# Editing a nanobody against an archaeal exosome protein

The target is an exosome protein from a Nitrososphaerota archaeon, possibly a single domain of it.

Target sequence: MAGNEIQSVEVSFFVHATEDESRLVRAVSSFFSLSEPEVEALEGHFGNRISHVTFRVTREGAARLFSRIVALLSGEETVAILGDRGRNIDERGALYLRFSKQELLAGRLVLAENDPVRLKLKPRGYLKGDPATFYAARLGRHPH

Starting nanobody, numbered sequentially along the chain: EVQLVESGGGLVQAGGSLRLSCVASGIMSDKTLYAWYRQPPGNERDWVATIVSNLKFYADSVKGRFTVSRDNAKNTLYLQMNSLEPEDTATYYCWDKDRAIWGQGTLVTVSS

Computed backbone of the complex, before any changes:
Amino acid sequence: MAGNEIQSVEVSFFVHATEDESRLVRAVSSFFSLSEPEVEALEGHFGNRISHVTFRVTREGAARLFSRIVALLSGEETVAILGDRGRNIDERGALYLRFSKQELLAGRLVLAENDPVRLKLKPRGYLKGDPATFYAARLGRHPH
Amino acid sequence: EVQLVESGGGLVQAGGSLRLSCVASGIMSDKTLYAWYRQPPGNERDWVATIVSNLKFYADSVKGRFTVSRDNAKNTLYLQMNSLEPEDTATYYCWDKDRAIWGQGTLVTVSS
């Protein structure tokens, strides 16, 4: 079926020492309907604690998550994503989307650059032709 | 309430040309995505072309033969179809992503 065109989605973000990890994990997990994350404890330049949170979704779950993201993206956001393809799509065809942590805590999906919740979407198999065309066909779809 | 209305379909011989129009009852913008899709008889809806601001993308099957364009002053999206083949026979729909609306479609029939 056409919905299996995205093989995996990786959702990741950092939690800084001043932030509530449990609250952020719950908000992101609830918003995207994700299961248990992997959490890696890191140490910053000055010894401060940082957590790197990663959720990984594959196959049917990845297809559903992609469809949901497509439905939530505005026309203007879609134009921005496709218009800056060098930044948002790598040579292997992975799509990178970056959303505001603050807006996600409020239940909204808004593009952001600083300290984002990052989604890395990998297509199934090897993309033939221009990856931007692959996403142009799919980011404009009316999802079910 | 904005509506999209496709027109320009009809019966044409293979090798011929048609220009489809999609007229919006509201303002069109270069800040959203517009697309053409087609549904061949008894088949699923297939993507044909997308116009995003000044960028245009085409399905491999129509690349080089079809051209999408937009005239914001006329609130109209166009699909110029050249070198038509029987495989291009379908109902053609325009799509406005920002409003999440389809047109009702225009039938194109390409005979051998």
């Amino acid at each position: 079926m056409a919905g299996n065109e995205i093989q995996s989605v990786e959702v990741s973000f950092f939690v800084h020492a001043t932030e509530d990890e449990s609250r952020l994990v719950r908000a992101v997990s609830s918003f995207f309907s994700l299961s248990e994350p992997e959490v890696e404890a890191l140490e910053g330049h000055f010894g401060n604690r940082i957590s790197h949170v990663t959720f990984r979704v594959t196959r049917e779950g990845a297809a559903r998550l992609f469809s949901r993201i497509v439905a939530l993206l505005s026309g203007e956001e879609t134009v921005a994503i496709l218009g800056d393809r060098g930044r948002n799509i790598d040579e292997r065809g992975a799509l990178y989307l970056r959303f505001s942590k603050q807006e996600l805590l409020a239940g909204r999906l808004v593009l952001a650059e600083n300290d984002p919740v990052r989604l890395k979407l990998k297509p199934r198999g090897y993309l033939k032709g221009d990856p931007a065309t692959f996403y142009a066909a799919r980011l404009g779809r009316h999802p079910h | 309430e904005v509506q999209l209305v496709e027109s320009g379909g009809g019966l044409v011989q293979a090798g011929g040309s048609l220009r489809l129009s999609c007229v919006a009852s509201g303002i069109m913008s270069d800040k959203t995505l517009y697309a053409w899709y087609r549904q061949p008889p008894g088949n699923e809806r297939d993507w044909v072309a997308t116009i995003v601001s000044n960028l245009k993308f085409y399905a491999d099957s129509v690349k080089g033969r079809f051209t999408v364009s937009r005239d914001n002053a006329k609130n109209t999206l166009y699909l110029q179809m050249n070198s038509l083949e029987p495989e291009d026979t379908a109902t053609y729909y325009c799509w406005d992503k920002d409003r999440a609306i389809w047109g009702q479609g225009t039938l194109v029939t390409v005979s051998s």

All structures and binding outcomes here are computed predictions, and none comes from an experiment.

## L55Q

In the starting design, L55 in the nanobody's CDR2 only grazes L82 and G83 on a target helix. What happens when this leucine becomes a polar glutamine?

The edit is predicted to be neutral, so the starting design remains the current lead. Q55 forms a hydrogen bond to the backbone of target L82. A polar group gives up bonds to water when it binds, which may be why the new bond brings no net gain.

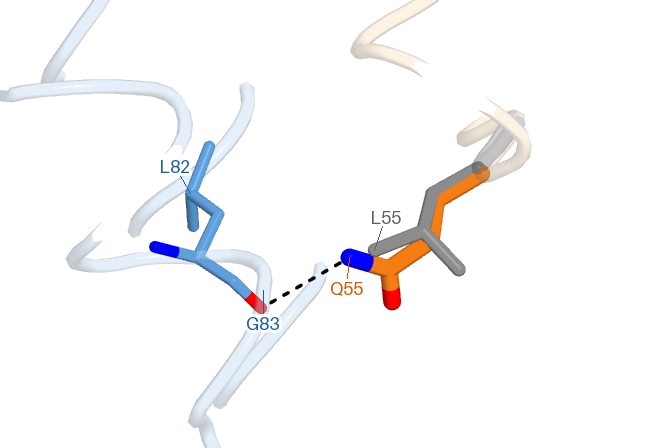
L55Q beside target L82 and G83, with the old side chain in gray, the new one in orange and the target's residues in blue. Only one of the repeated predictions is pictured each time, with dashes for its possible hydrogen bonds; only those that persist from model to model count as bonds in the text.

## K31L

The backbone of K31, in CDR1, forms a hydrogen bond with the backbone of target E76. Can leucine stand in for lysine when the contact runs through the main chain?

This variant is expected to reduce affinity and is set aside. Its placement on the target is too uncertain for new contacts to be described. Leucine could in principle make the same backbone bond, so the lysine side chain probably matters too, perhaps as a flexible, charged neighbor for the acidic E76.

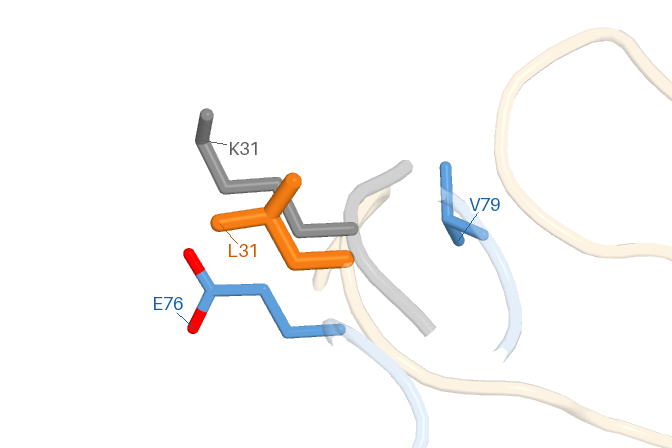
K31L, shown with target E76 and V79.

## F57H

F57, in CDR2, rests against A132 and A136 on another target helix. How does histidine, also a flat ring, compare?

The edit is predicted to be deleterious, and the model cannot position the variant reliably. Alanines offer small nonpolar surfaces and no side-chain hydrogen bonds, so a smaller, more polar ring is probably a poorer partner for them. The current lead keeps F57.

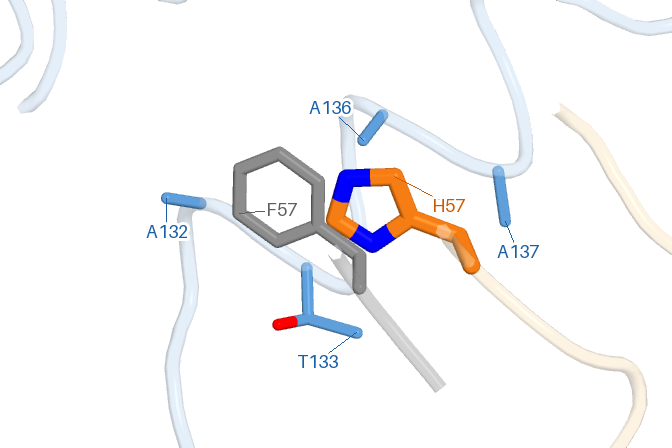
F57H, shown with target A132, T133, A136 and A137.

## L33M

L33, in CDR1, lies against G140 in a target loop. What comes of exchanging it for methionine, which is similarly nonpolar but unbranched?

The exchange is computed to be unfavorable and is dropped. No dependable binding geometry emerges, so any explanation is tentative. Glycine leaves the target's backbone exposed, and a longer, more flexible nonpolar chain may have little to gain there.

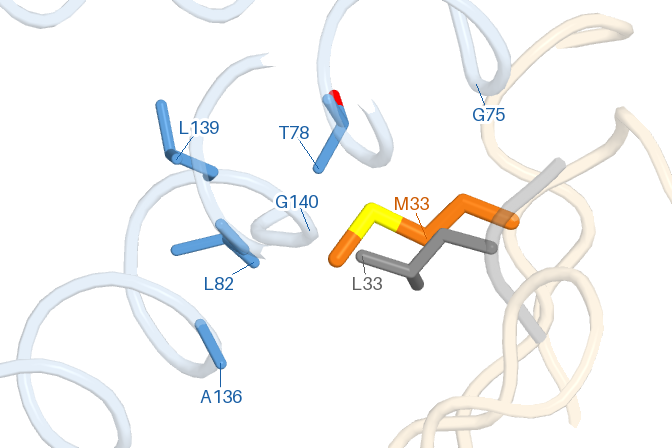
L33M, shown with target G75, T78, L82, A136, L139 and G140.

## K97R

K97, in CDR3, forms hydrogen bonds to the backbones of target V70 and L139 and leans on target T78 and L139. Does the site distinguish lysine from arginine?

Arginine is predicted to be tolerated, with no advantage, and the current lead stays as it is. The variant's docking is uncertain, however, so the same bonds cannot be assumed. Both side chains are long, positive hydrogen-bond donors, which could account for the similar result.

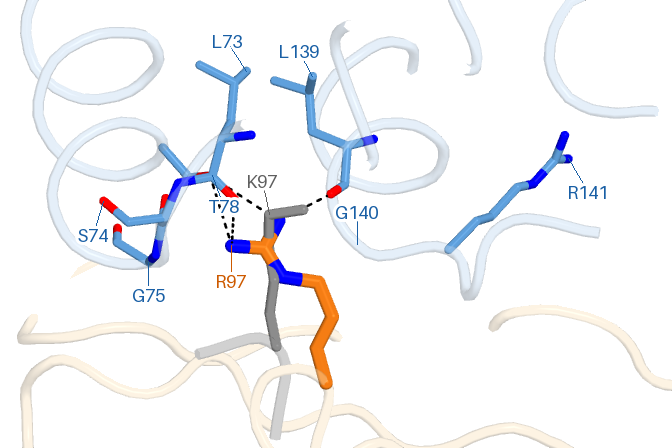
K97R, shown with target L73, S74, G75, T78, L139, G140 and R141.

## K31I

This variant returns to K31 and its backbone bond with target E76. How does isoleucine, which branches right next to the main chain, fare there?

It is predicted to be damaging, and again the complex is too poorly defined to read. Like leucine, isoleucine puts an uncharged, oily group near a glutamate, and its branch may also restrict the loop. K31 stays.

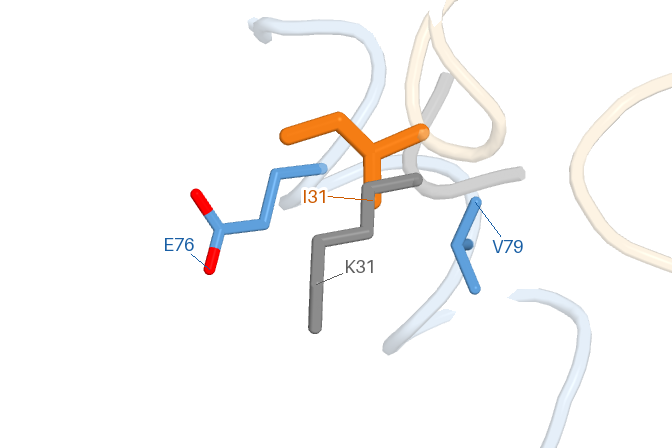
K31I, shown with target E76 and V79.

## F57G

The ring of F57 covers target A132 and A136. What if glycine takes its place, leaving no side chain at all?

Affinity is expected to fall, so the edit is not kept. The model finds no trustworthy arrangement for this variant. Glycine removes the nonpolar cover for the alanines and loosens the backbone, and either effect could contribute.

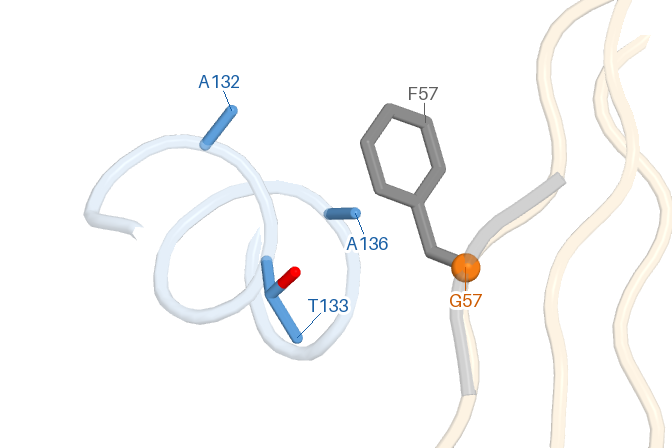
F57G laid onto the earlier design's pose, with target A132, T133 and A136.

## L33H

L33 meets the target at G140. What does histidine, with its polar ring, do in this spot?

The edit is predicted to be beneficial, and this variant becomes the current lead. H33 still rests on G140, and the new contacts appear elsewhere. Binder K31 gains a salt bridge with target E76, binder V52 reaches target G75, and binder L55 settles more firmly against target L82.

A residue able to form hydrogen bonds may suit the exposed loop backbone better than leucine or methionine does. H33 makes no such bond in the model, though, so the gain may instead come from a small shift in how the whole nanobody sits.

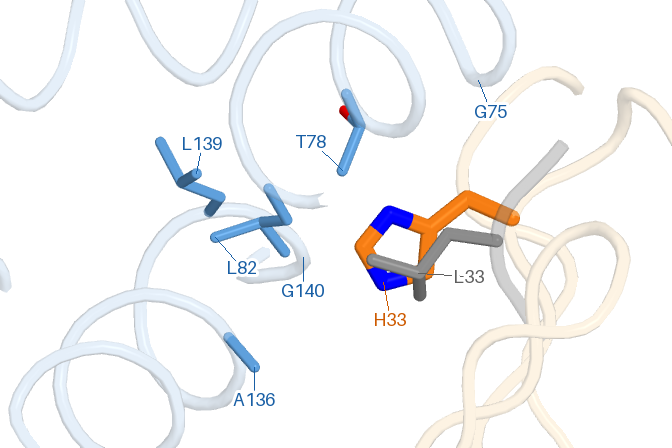
L33H, shown with target G75, T78, L82, A136, L139 and G140.

## K31R

In the current lead, K31 lies against target E76 and holds it through both a backbone hydrogen bond and a salt bridge. What follows if arginine supplies the positive charge?

This edit is computed to be unfavorable, and lysine is retained. R31 keeps the same interactions with E76, while binder L55 loses its contact with target G83. The bulkier arginine may nudge the interface, but the local contacts do not explain the result. Positive charge alone does not appear to be enough.

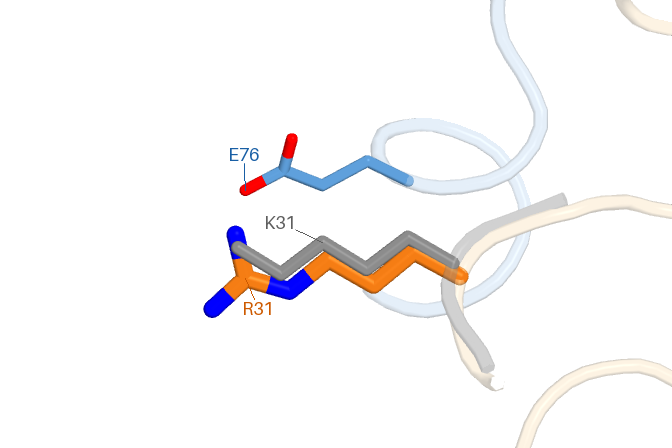
K31R, shown with target E76.

## F57W

F57 now touches target L82 as well as A132 and A136, spanning the two helices. How does the larger ring system of tryptophan perform?

The variant is predicted to be strongly deleterious and is discarded. Its position on the target cannot be established with confidence. Tryptophan may be too big for the space between the helices. Together with histidine and glycine, it suggests that both size and nonpolar character matter here.

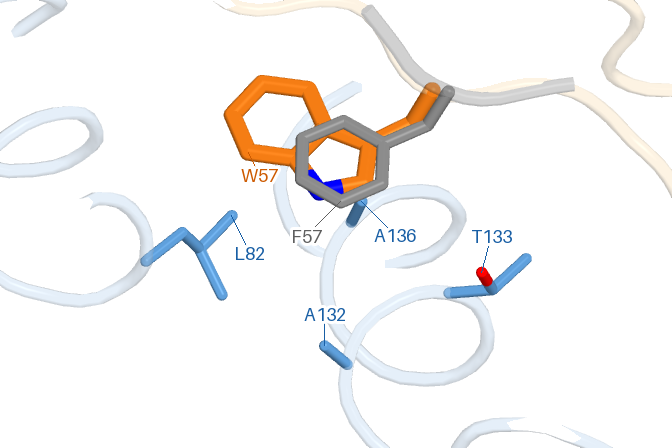
F57W, shown with target L82, A132, T133 and A136.

## F57E

F57 sits on target L82, A132 and A136, with the positively charged target R85 nearby. What is the effect of a negatively charged glutamate here?

The edit is expected to reduce affinity sharply, and F57 stays. No reliable bound structure is obtained, so there is no evidence of a salt bridge to R85. Glutamate probably loses the ring's packing while placing a charge against a nonpolar patch, where shedding water is costly.

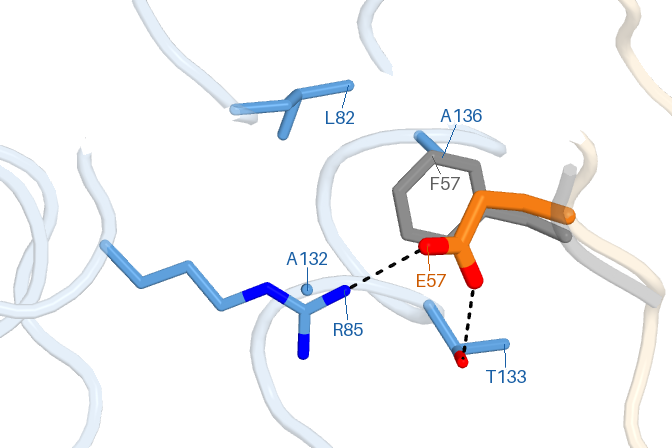
F57E, shown with target L82, R85, A132, T133 and A136.

## S53G

S53, in CDR2, presses against V79 on a target helix. What happens when it is trimmed to glycine?

The trim is predicted to be advantageous, and the variant carrying H33 and G53 becomes the current lead. G53 only brushes V79, and the salt bridge between binder K31 and target E76 disappears, so the contacts do not account for the gain. Glycine may let the CDR2 turn adopt a more comfortable shape, or it may help by removing a hydroxyl from beside a nonpolar valine.

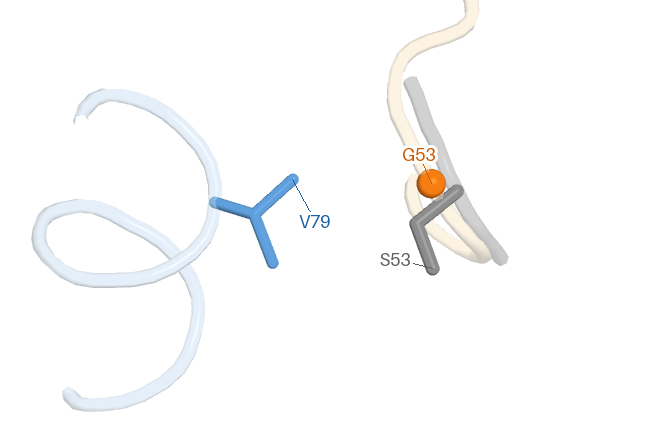
S53G, shown with target V79.

## Y58K

Y58, in CDR2 next to F57, makes only glancing contact with target T133. Does it matter if this aromatic residue becomes a charged lysine?

The change is computed to be neutral and is not carried forward. K58 has the same marginal contact with T133. This side chain probably points mostly away from the target, which would explain how adjacent positions can differ so much in sensitivity.

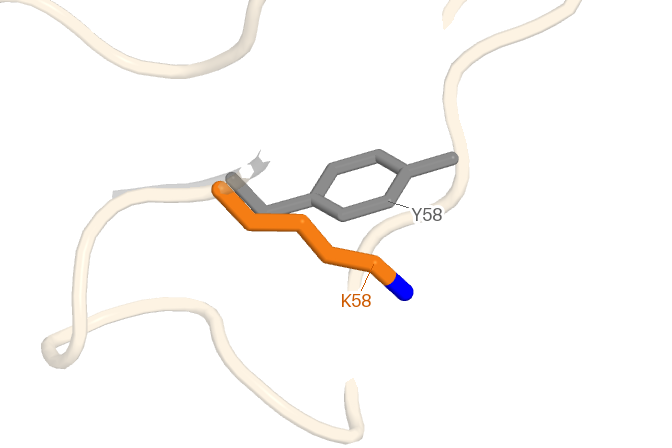
Y58K, with no target residue close enough to be drawn.

## L55T

In the current lead, L55 nestles against target V79, L82 and G83. How does threonine compare with leucine on this stretch of helix?

It is predicted to be severely damaging, and the variant has no well-defined placement. Threonine is shorter and branches near the backbone, so it may fail to reach across the patch. Glutamine was tolerated, which points to length or shape more than polarity, although it was tried when this position made lighter contact. L55 is kept.

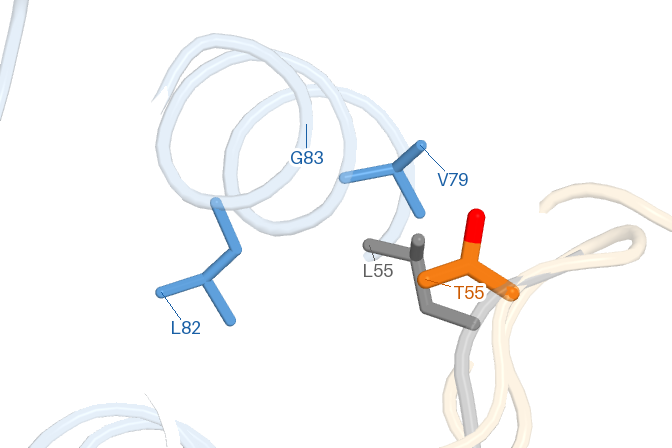
L55T, shown with target V79, L82 and G83.

## K31N

K31 still touches target E76 and shares a backbone hydrogen bond with it, now without the salt bridge. What does a short, neutral, polar asparagine do here?

Asparagine is expected to reduce affinity, leaving the current lead unchanged. N31 stays in contact with E76 but loses the backbone bond, and binder D98 loses its contact with target S74. Since leucine, isoleucine, arginine and asparagine all fall short, lysine's particular mix of charge, reach and slenderness may be what seats this loop.

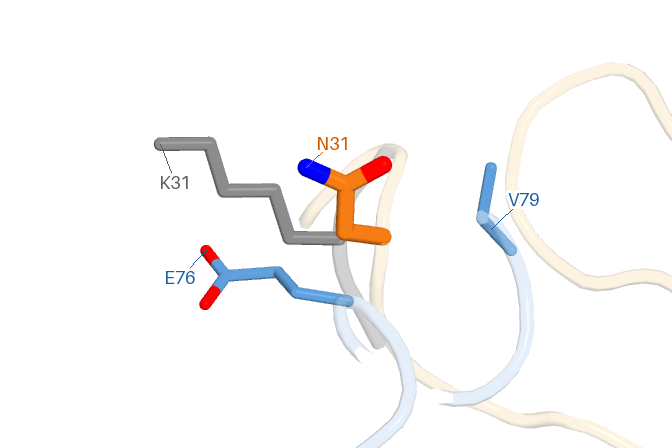
K31N, shown with target E76 and V79.

## H33N/W95L

H33 rests on target G140, while W95, in CDR3, forms a hydrogen bond to the backbone of G140 and lies against target H142. What happens when both rings give way to smaller side chains, asparagine at 33 and leucine at 95?

Together the edits are predicted to be beneficial, and this variant becomes the current lead. N33 forms a hydrogen bond to the backbone of target L139, and L95 contacts target P143. Binder K97 leaves target V70 and L73, gaining a hydrogen bond to the backbone of target A137 and a main-chain bond with target R141. Binder A100 also comes to rest on R141.

The smaller residues may give the target's terminal loop room to settle along CDR3, with asparagine matching its polar backbone and leucine its proline. Neither edit was tried alone, so the credit belongs to the pair.

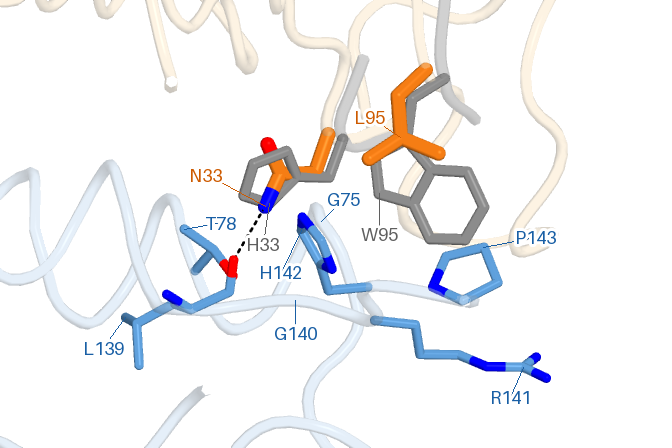
H33N/W95L, shown with target G75, T78, L139, G140, R141, H142 and P143.

## The resulting design

The best design overall carries L33N/S53G/W95L relative to the start. It is predicted to bind far better than the starting nanobody, and its interface is modelled with confidence.

Final sequence: EVQLVESGGGLVQAGGSLRLSCVASGIMSDKTNYAWYRQPPGNERDWVATIVGNLKFYADSVKGRFTVSRDNAKNTLYLQMNSLEPEDTATYYCLDKDRAIWGQGTLVTVSS

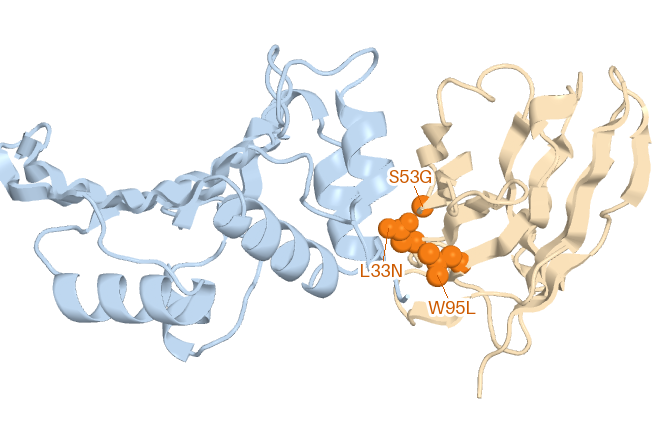
The whole final complex, with the target in pale blue, the binder in pale orange and the side chains that differ from the start as orange spheres.

## What this target wants from a binder

On the target's helices, the predictions favor well-fitted nonpolar side chains. Binder F57 covers target L82, A132, T133 and A136, and smaller, larger and charged replacements all fare worse. Position 55 seems to need leucine's reach toward target L82 and G83, so threonine is best avoided. Binder V52, against target G75, T78 and V79, and framework W47, against target T133 and A137, extend this surface, though neither was varied.

Along the target's terminal loop, the predictions favor hydrogen bonds to the backbone alongside compact packing. Binder N33 bonds to target L139, and binder K97 to target A137, L139 and R141. Binder L95, A100 and W102 gather around target P143, and binder Y37 meets target H142. Position 33 does better with histidine, or with asparagine paired with L95, than with leucine or methionine. Arginine at 97 appears tolerated, with an uncertain geometry.

Near target E76, the predictions favor keeping binder K31 and its backbone bond, avoiding nonpolar or short replacements and even arginine. Glycine is preferred to serine at binder position 53, while position 58 accepts either tyrosine or lysine. Overall fit appears to matter more than any added bond, since a design can gain a hydrogen bond without predicted benefit, or lose a salt bridge and still be predicted to bind better.